Designing a minibinder against an AbiEii toxin

The starting design is a 64-residue minibinder in which three helices are followed by a strand that pairs with a strand of the target. That target is the nucleotidyl transferase AbiEii toxin of a type IV toxin-antitoxin system from Propionibacteriales, and the sequence used may be a single domain.

Target: MLEEPLPQVVGDLDQLASPWALVGGLAVCARAEPRPTADIDIAVAVPDDRAATACVDSMITAGYRSRESIVHDQTGRLATVRLLAPVGEDVAVDLFFASSGVEAEVVAGAETLQIPPGVPVPVARIGHLIAVKLLWRSSAKRDRDLRALIERAGAEDVGDARCLLVAITERGYHRGRDLEAALDGWLGTDQ

Starting binder: MLTVDDISREDLAEVLKYGELRELFDKYEEIPPSEIAKRLKEVYEEFKAEGNNDLLYRVEIVED

The two are predicted to dock like this:
């Protein structure tokens, strides 16, 4: 359960100079369907790797241990850094800087929600969560999350998703895939 | 006890394509992350030497 580490992690994230938002499984829990999740996933809006590195350095100073980083090969940018929180049993906190090409948009659109045990957290919008889930490899967990999000999505959320997928593609993060066709397949599928 | 040699090349290739390390580290949790990252680096370089342009991600390890 993330109740104990979440308030401390949020407090540390609030010290960053860069704005951020909750994404991934915990964000899906907040937006669609509550369920257990093990990791904390954070999108961080940074203009360059200097700002990204400053965010990582801030977390390390707060006691986090860095484990690995992922670089987006085509752009050379720092995509993701996995940190281990100094509380709990080494809860993973993943910072996403340039893994989708649209972290800034996700962060800018985020809405503050109360996450148990009553922590105010900026949480990505449903349409933005759909878009970034479509970017990742298909899996049982991803597909379950997509289904839950799409069930809750209205027309505005679908528009948000499509807009973001266009941007992901224009910025070269689509991994050679037709992301809008993927969205259309999910929207047209009897489920 | 699993070793880095037990990691399938298919699993490594999919990480390099999608950049999702979480499932790999969970599946091979007995193997130190630095050894997995080293193996990923080796496979990445092999794909580049073979002229494979499909890979989108490189992994850099910091600490175990």
């Amino acid at each position: 359960m993330l109740e104990e580490p979440l308030p401390q992690v949020v407090g540390d994230l609030d010290q960053l100079a860069s704005p951020w938002a909750l994404v991934g499984g915990l964000a899906v829990c907040a937006r669609a369907e509550p369920r257990p999740t093990a990791d904390i996933d954070i999108a961080v809006a940074v203009p360059d790797d200097r700002a990204a590195t400053a965010c990582v350095d801030s977390m390390i100073t707060a006691g986090y241990r860095s484990r690995e980083s992922i670089v987006h090969d085509q752009t050379g940018r720092l995509a993701t850094v996995r940190l281990l929180a100094p509380v709990g049993e080494d809860v993973a906190v993943d910072l996403f800087f340039a893994s989708s090409g649209v972290e800034a948009e996700v962060v800018a659109g985020a809405e503050t929600l109360q996450i148990p045990p009553g922590v105010p957290v900026p949480v990505a919008r449903i349409g933005h969560l759909i878009a970034v889930k479509l970017l990742w490899r298909s899996s049982a967990k991803r597909d379950r999350d997509l289904r839950a999000l799409i069930e809750r999505a209205g027309a505005e959320d679908v528009g948000d998703a499509r807009c973001l997928l266009v941007a992901i593609t224009e910025r070269g993060y689509h991994r050679g895939r037709d992301l809008e066709a993927a969205l259309d397949g999910w929207l047209g599928t009897d489920q | 006890m699993l070793t880095v040699d037990d990691i399938s090349r298919e699993d490594l290739a999919e990480v390099l394509k999608y950049g999702e390390l979480r499932e790999l580290f969970d599946k091979y949790e007995e193997i130190p992350p630095s050894e997995i990252a080293k193996r990923l680096k080796e496979v990445y370089e092999e794909f580049k030497a073979e002229g494979n342009n499909d890979l989108l991600y490189r992994v850099e390890i910091v600490e175990d």

Backbone hydrogen bonds join binder residues Leu56, Arg58, Glu60 and Val62 to target residues Asp73, Val71, Ser69 and Arg67, respectively. The binder's Leu21 and Tyr57 rest on target Ile70, while its Tyr44 and Arg58 engage target Asp73. In the first helix, Glu14 forms a salt bridge with target Arg137, and Tyr18 lies against target Arg175. From the second helix, Arg22 reaches the target's Asp39, Asp41 and Asp94.

All structures and binding effects here are computed, and only experiments could confirm them. Each step makes one or more substitutions in the reference, meaning the best binder so far, and is compared with it.

The first step, L56G, underperforms the starting design in silico. Binder Leu56, in the loop before the strand, makes a backbone hydrogen bond to target Asp73. Glycine could in principle keep that bond, but the complex is not modelled reliably enough to tell. The starting design remains the reference.

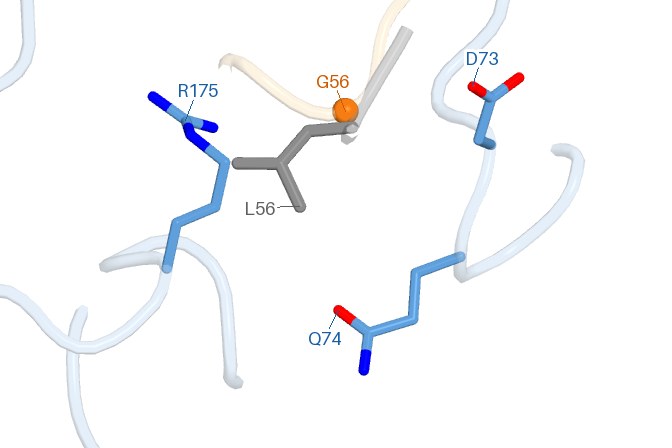
L56G beside target Asp73, Gln74 and Arg175, with the old side chain in gray, the new one in orange and target residues in blue. In every panel, a dashed line is a polar contact in that particular model; the text goes by what most predictions agree on, which may be fewer bonds.

R22Y gives a predicted gain and becomes the reference. The arginine bridged to the target's aspartates but also sat close to the like charge of target Arg82. Tyrosine gives up those bridges, lies against target Thr80, Val81, Arg82 and Asp94, and hydrogen bonds to the backbone of Glu68 and Arg82. The added packing and polar bonds plausibly outweigh the lost ion pairs.

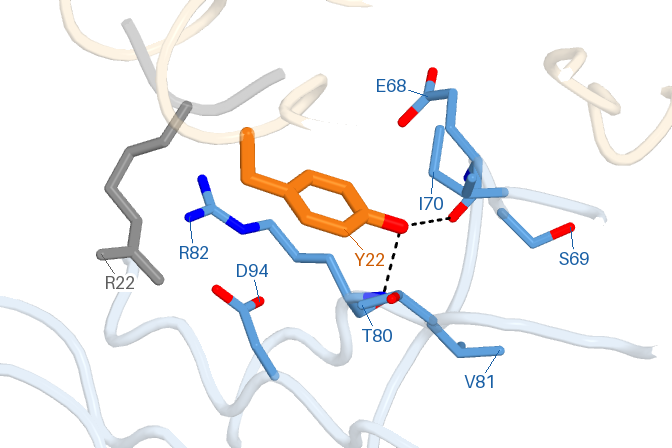
R22Y among target Glu68, Thr80, Val81, Arg82 and Asp94.

With R58M, predicted affinity is much lower. Binder Arg58 pairs with and rests against target Val71 while forming a salt bridge to Asp73. Methionine offers length without charge, so the missing bridge is a likely cause, although the variant's placement is too uncertain to confirm this. Arginine stays.

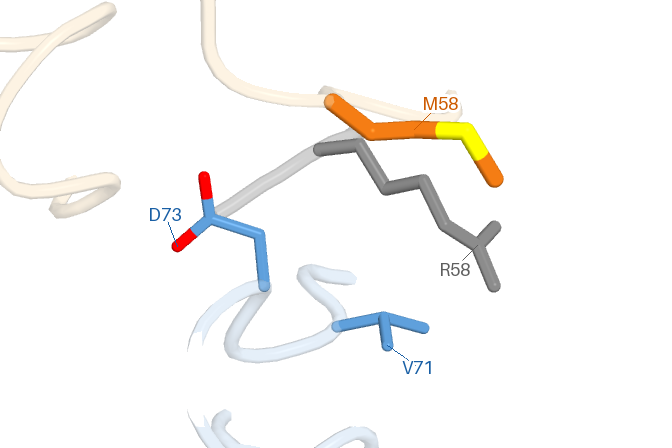
R58M next to target Val71 and Asp73.

L56P leaves predicted affinity about the same and is not adopted. Proline retains the backbone bond to target Asp73 but loses the leucine's contact with target Arg175, and some packing by binder Tyr44, Tyr57 and Val62 also lapses. Since proline has no backbone NH, the bond presumably uses its carbonyl.

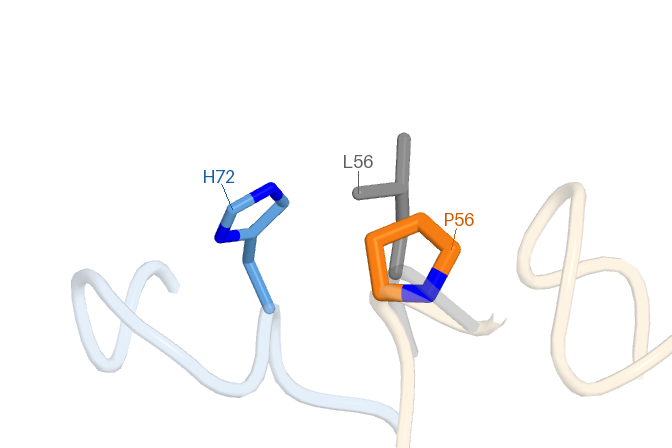
L56P near target His72, with the old binder laid onto the new pose.

The substitution E14K brings a predicted loss and is discarded. Binder Glu14 lies against target Arg137, and lysine would put a positive charge beside that positive side chain. Repulsion is a reasonable inference, though no dependable model of the complex emerges.

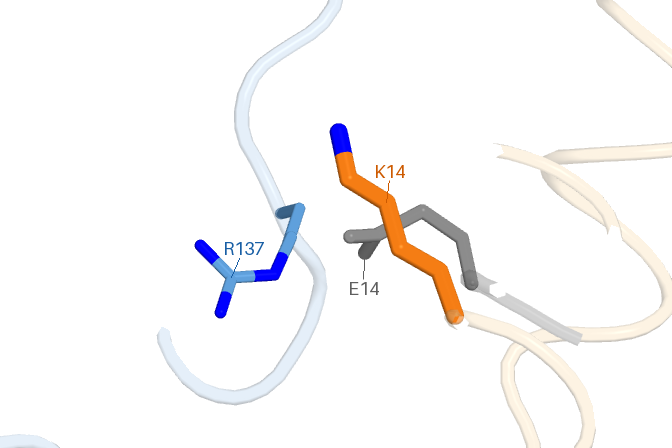
E14K beside target Arg137.

Together, E14D and Y44Q perform on a par with the reference in silico. The shorter Asp14 forms a salt bridge with target Arg137, whereas Gln44, in the third helix, loses the tyrosine's hydrogen bond and packing with target Asp73. The effects may cancel, or both may be small. Neither substitution is kept at this step.

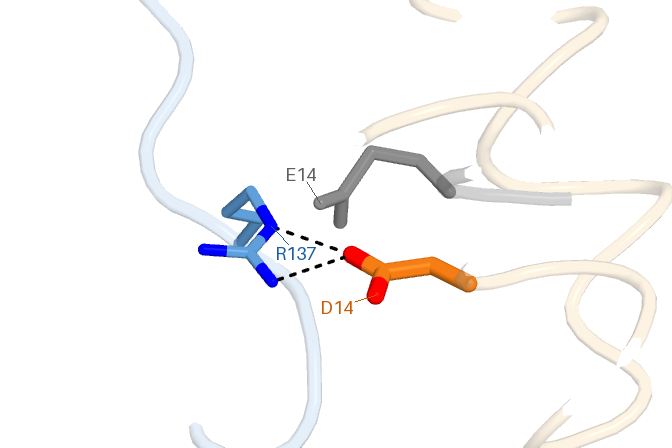
E14D beside target Arg137.

S34R outperforms the reference in silico and is carried forward. Serine, in the third helix, only grazed target Glu68, and arginine now comes near the like charge of target Arg67, which hardly explains a gain. The benefit may be indirect, since binder Glu20 gains packing on target Arg137 and binder Tyr22 a hydrogen bond to target Thr80.

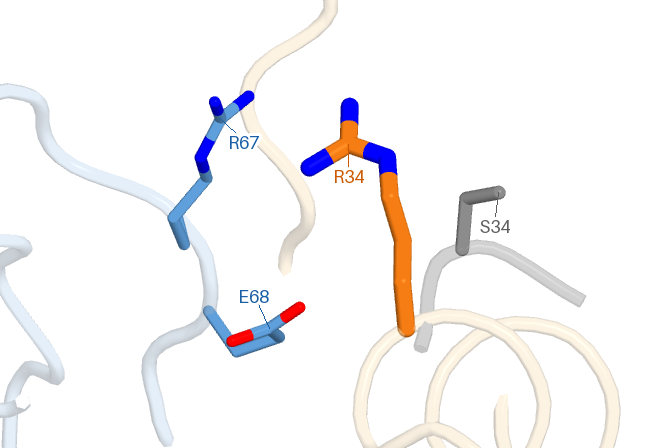
S34R near target Arg67 and Glu68.

Combining E20V, E23K and I61M lowers predicted affinity. Binder Glu20, in the loop between the first two helices, bridged to target Arg137 and Arg175; valine keeps only the contact with target Trp136. Lys23 loses the glutamate's packing on that tryptophan, and position 61 remains marginal. Making the binder more positive beside the target's arginines may be costly, but no substitution is isolated, and all are dropped.

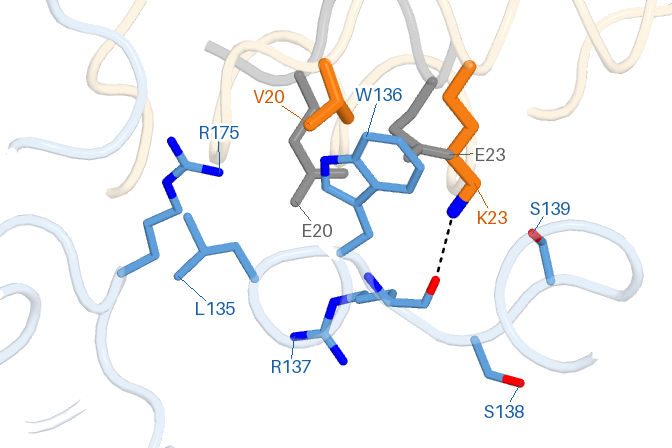
E20V and E23K near target Trp136, Arg137 and Arg175.

F25M, P33R and Y57F together also underperform in silico. Met25 only brushes target Arg82, on which the phenylalanine rested, and Arg33 brings a like charge near that same residue. Phe57 preserves the tyrosine's contacts with target Ile70, His72 and Ala79. Suspicion therefore falls on the changes around Arg82, without proof, and the reference stands.

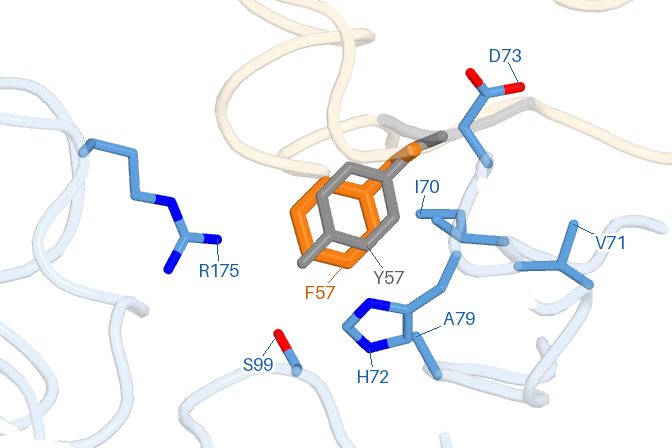
Y57F among target Ile70, His72 and Ala79.

Pairing E14D with L56G yields a predicted gain, and both enter the reference. Asp14 keeps the packing on target Arg137 and adds a salt bridge, while Gly56 maintains the backbone bond to target Asp73. L56G alone was a predicted loss in the starting design, so its effect may depend on the surrounding sequence, or Asp14 may compensate for it. The pair shares the credit.

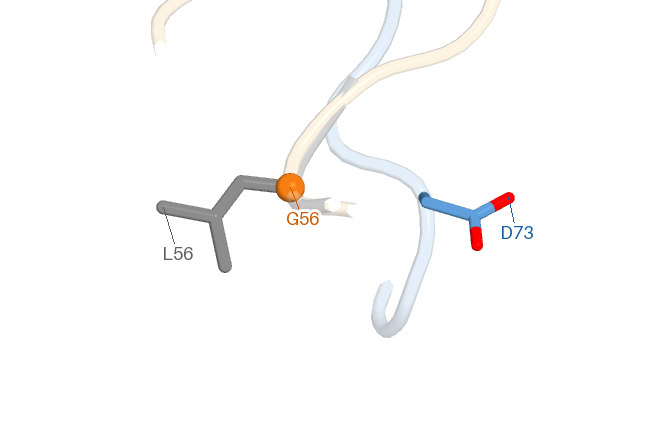
L56G beside target Asp73.

A large predicted loss follows from E23S with E60R, and both are rejected. Ser23 no longer reaches target Trp136, and nearby binder Glu20 loses its bridge to target Arg137. Arg60 preserves the glutamate's backbone bond to target Ser69 and its packing on Val71. The visible damage centres on position 23 and its neighbourhood, although the charge reversal at 60 could contribute.

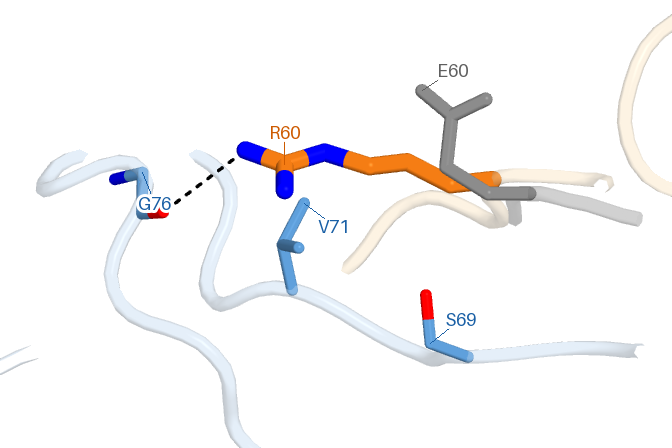
E60R near target Ser69, Val71 and Gly76.

The set K17R, Y44F and N52V underperforms by a wide margin in silico and is not kept. Binder Arg17 comes to the edge of target Arg175, where the lysine had no stable contact, and binder Glu20 loses its bridge to that arginine. Phe44 still touches target Asp73 but cannot hydrogen bond to it, and position 52 stays off the interface. Disturbance around Arg175 is one possible explanation.

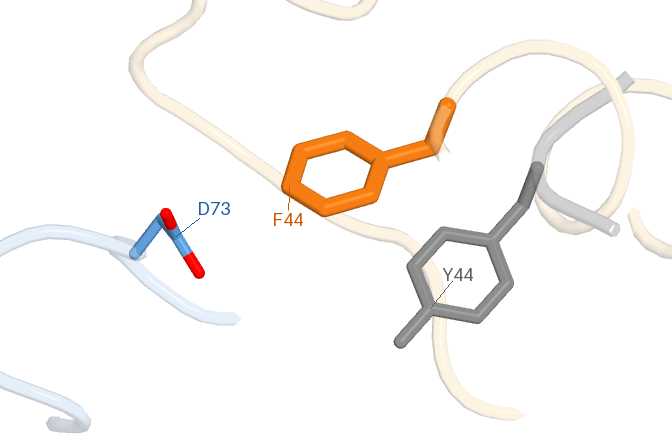
Y44F beside target Asp73.

Predicted affinity is higher with E20G and E42K, which make the new reference. Gly20 trades the glutamate's bridges to target Arg137 and Arg175 for a backbone hydrogen bond to Arg137, and binder Glu23 gains a bond to that residue's backbone. Position 42 makes no lasting target contact in either form. Glycine may let the loop settle more favorably, though an indirect effect of Lys42 cannot be excluded.

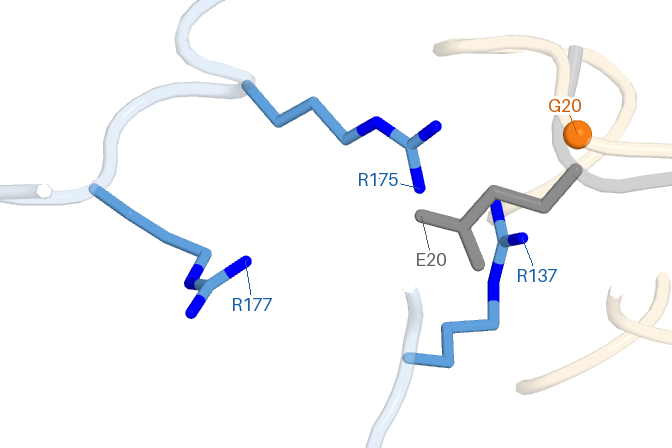
E20G near target Arg137, Arg175 and Arg177.

Y18R produces a large predicted loss, so tyrosine is retained. Its ring lies against target Arg175, and aromatic rings generally make good partners for a guanidinium group. Arginine would replace that partner with a like charge, a plausible cause, though the variant cannot be placed on the target with confidence.

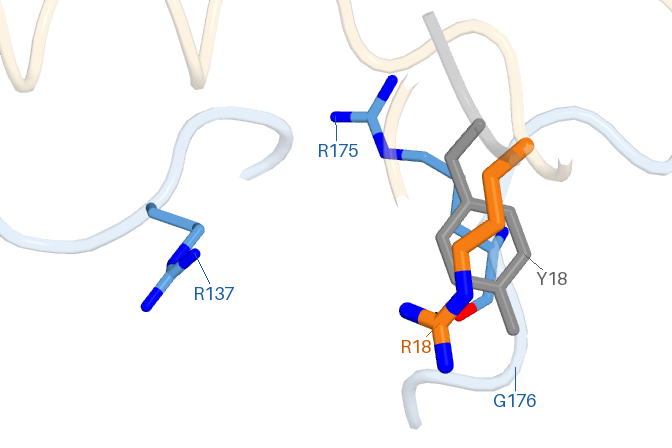
Y18R near target Arg137, Arg175 and Gly176.

On its own, Y44F makes no appreciable difference to predicted affinity, and the reference is unchanged. The ring still rests on target Asp73, so the lost hydroxyl and its hydrogen bond appear dispensable. This suggests that the earlier large loss owed more to K17R or N52V, although the background has since changed.

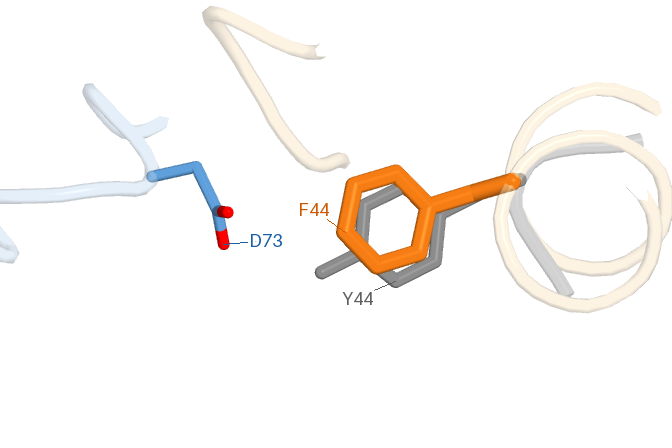
Y44F next to target Asp73.

Y22K, K41I and Y44F jointly outperform the reference in silico and are kept. Lys22 restores salt bridges to target Asp39, Asp41 and Asp94 and retains the contact Tyr22 had by now made with target Phe96, despite lying near target Arg82. Binder position 41 stays clear of the target, and Phe44 still touches Asp73. With Y44F neutral alone, Lys22 is the likeliest contributor, perhaps fitting this site better than the original arginine, but it is not separated from K41I.

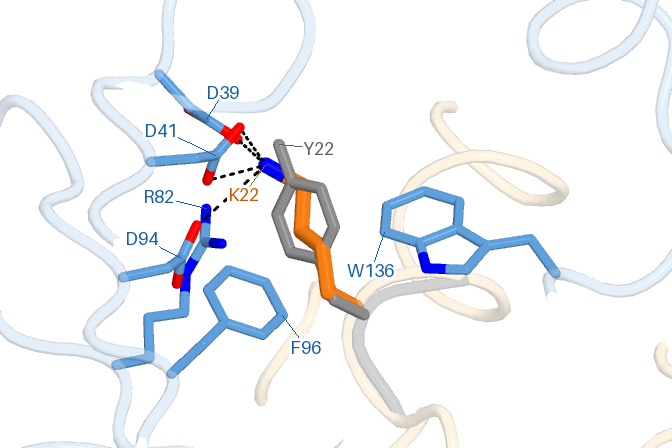
Y22K among target Asp39, Asp41, Arg82, Asp94 and Phe96.

This design is the best overall, with a confidently modelled interface and a predicted affinity far higher than at the start. Relative to the starting sequence it carries E14D, E20G, R22K, S34R, K41I, E42K, Y44F and L56G.

Final binder: MLTVDDISREDLADVLKYGGLKELFDKYEEIPPREIAKRLIKVFEEFKAEGNNDLGYRVEIVED

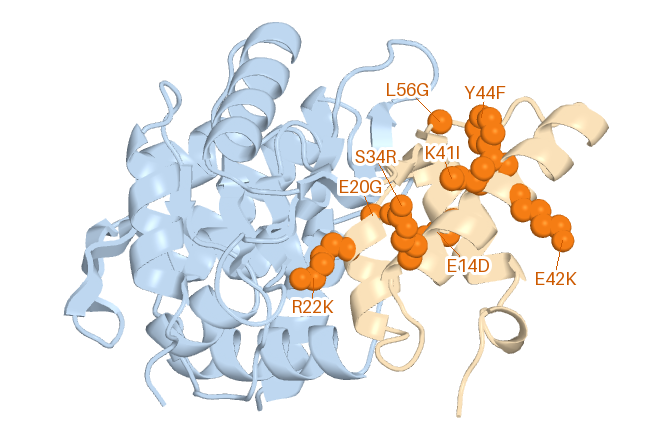
The whole final complex, with the target in pale blue, the binder in pale orange and side chains that differ from the start as orange spheres.

The predictions favor a binder whose residues 56 to 62 pair with the target from Arg67 to Asp73, with arginine at 58 bridging to Asp73. Binder Leu21 and an aromatic residue at 57 cover target Ile70. Tyrosine and phenylalanine serve equally at binder position 44, and arginine is preferred to serine at 34, where it ends up bridging to target Glu68.

Around target Arg137 and Arg175, the predictions favor an acid at binder position 14 and tyrosine at 18. On evidence from combined substitutions, they also favor glycine at 20 and glutamate at 23, which reaches target Trp136 as well. Binder position 22 can use tyrosine for packing or, as in the best design, lysine for the target's aspartate cluster, with binder Phe25 lying against target Arg82.

The substitutions most clearly disfavored are those that put a positive charge at binder position 14 or 18, or replace Arg58 with uncharged methionine. More tentatively, it seems best to avoid removing Glu23, or placing arginine at binder position 17 or 33, where it approaches an arginine of the target.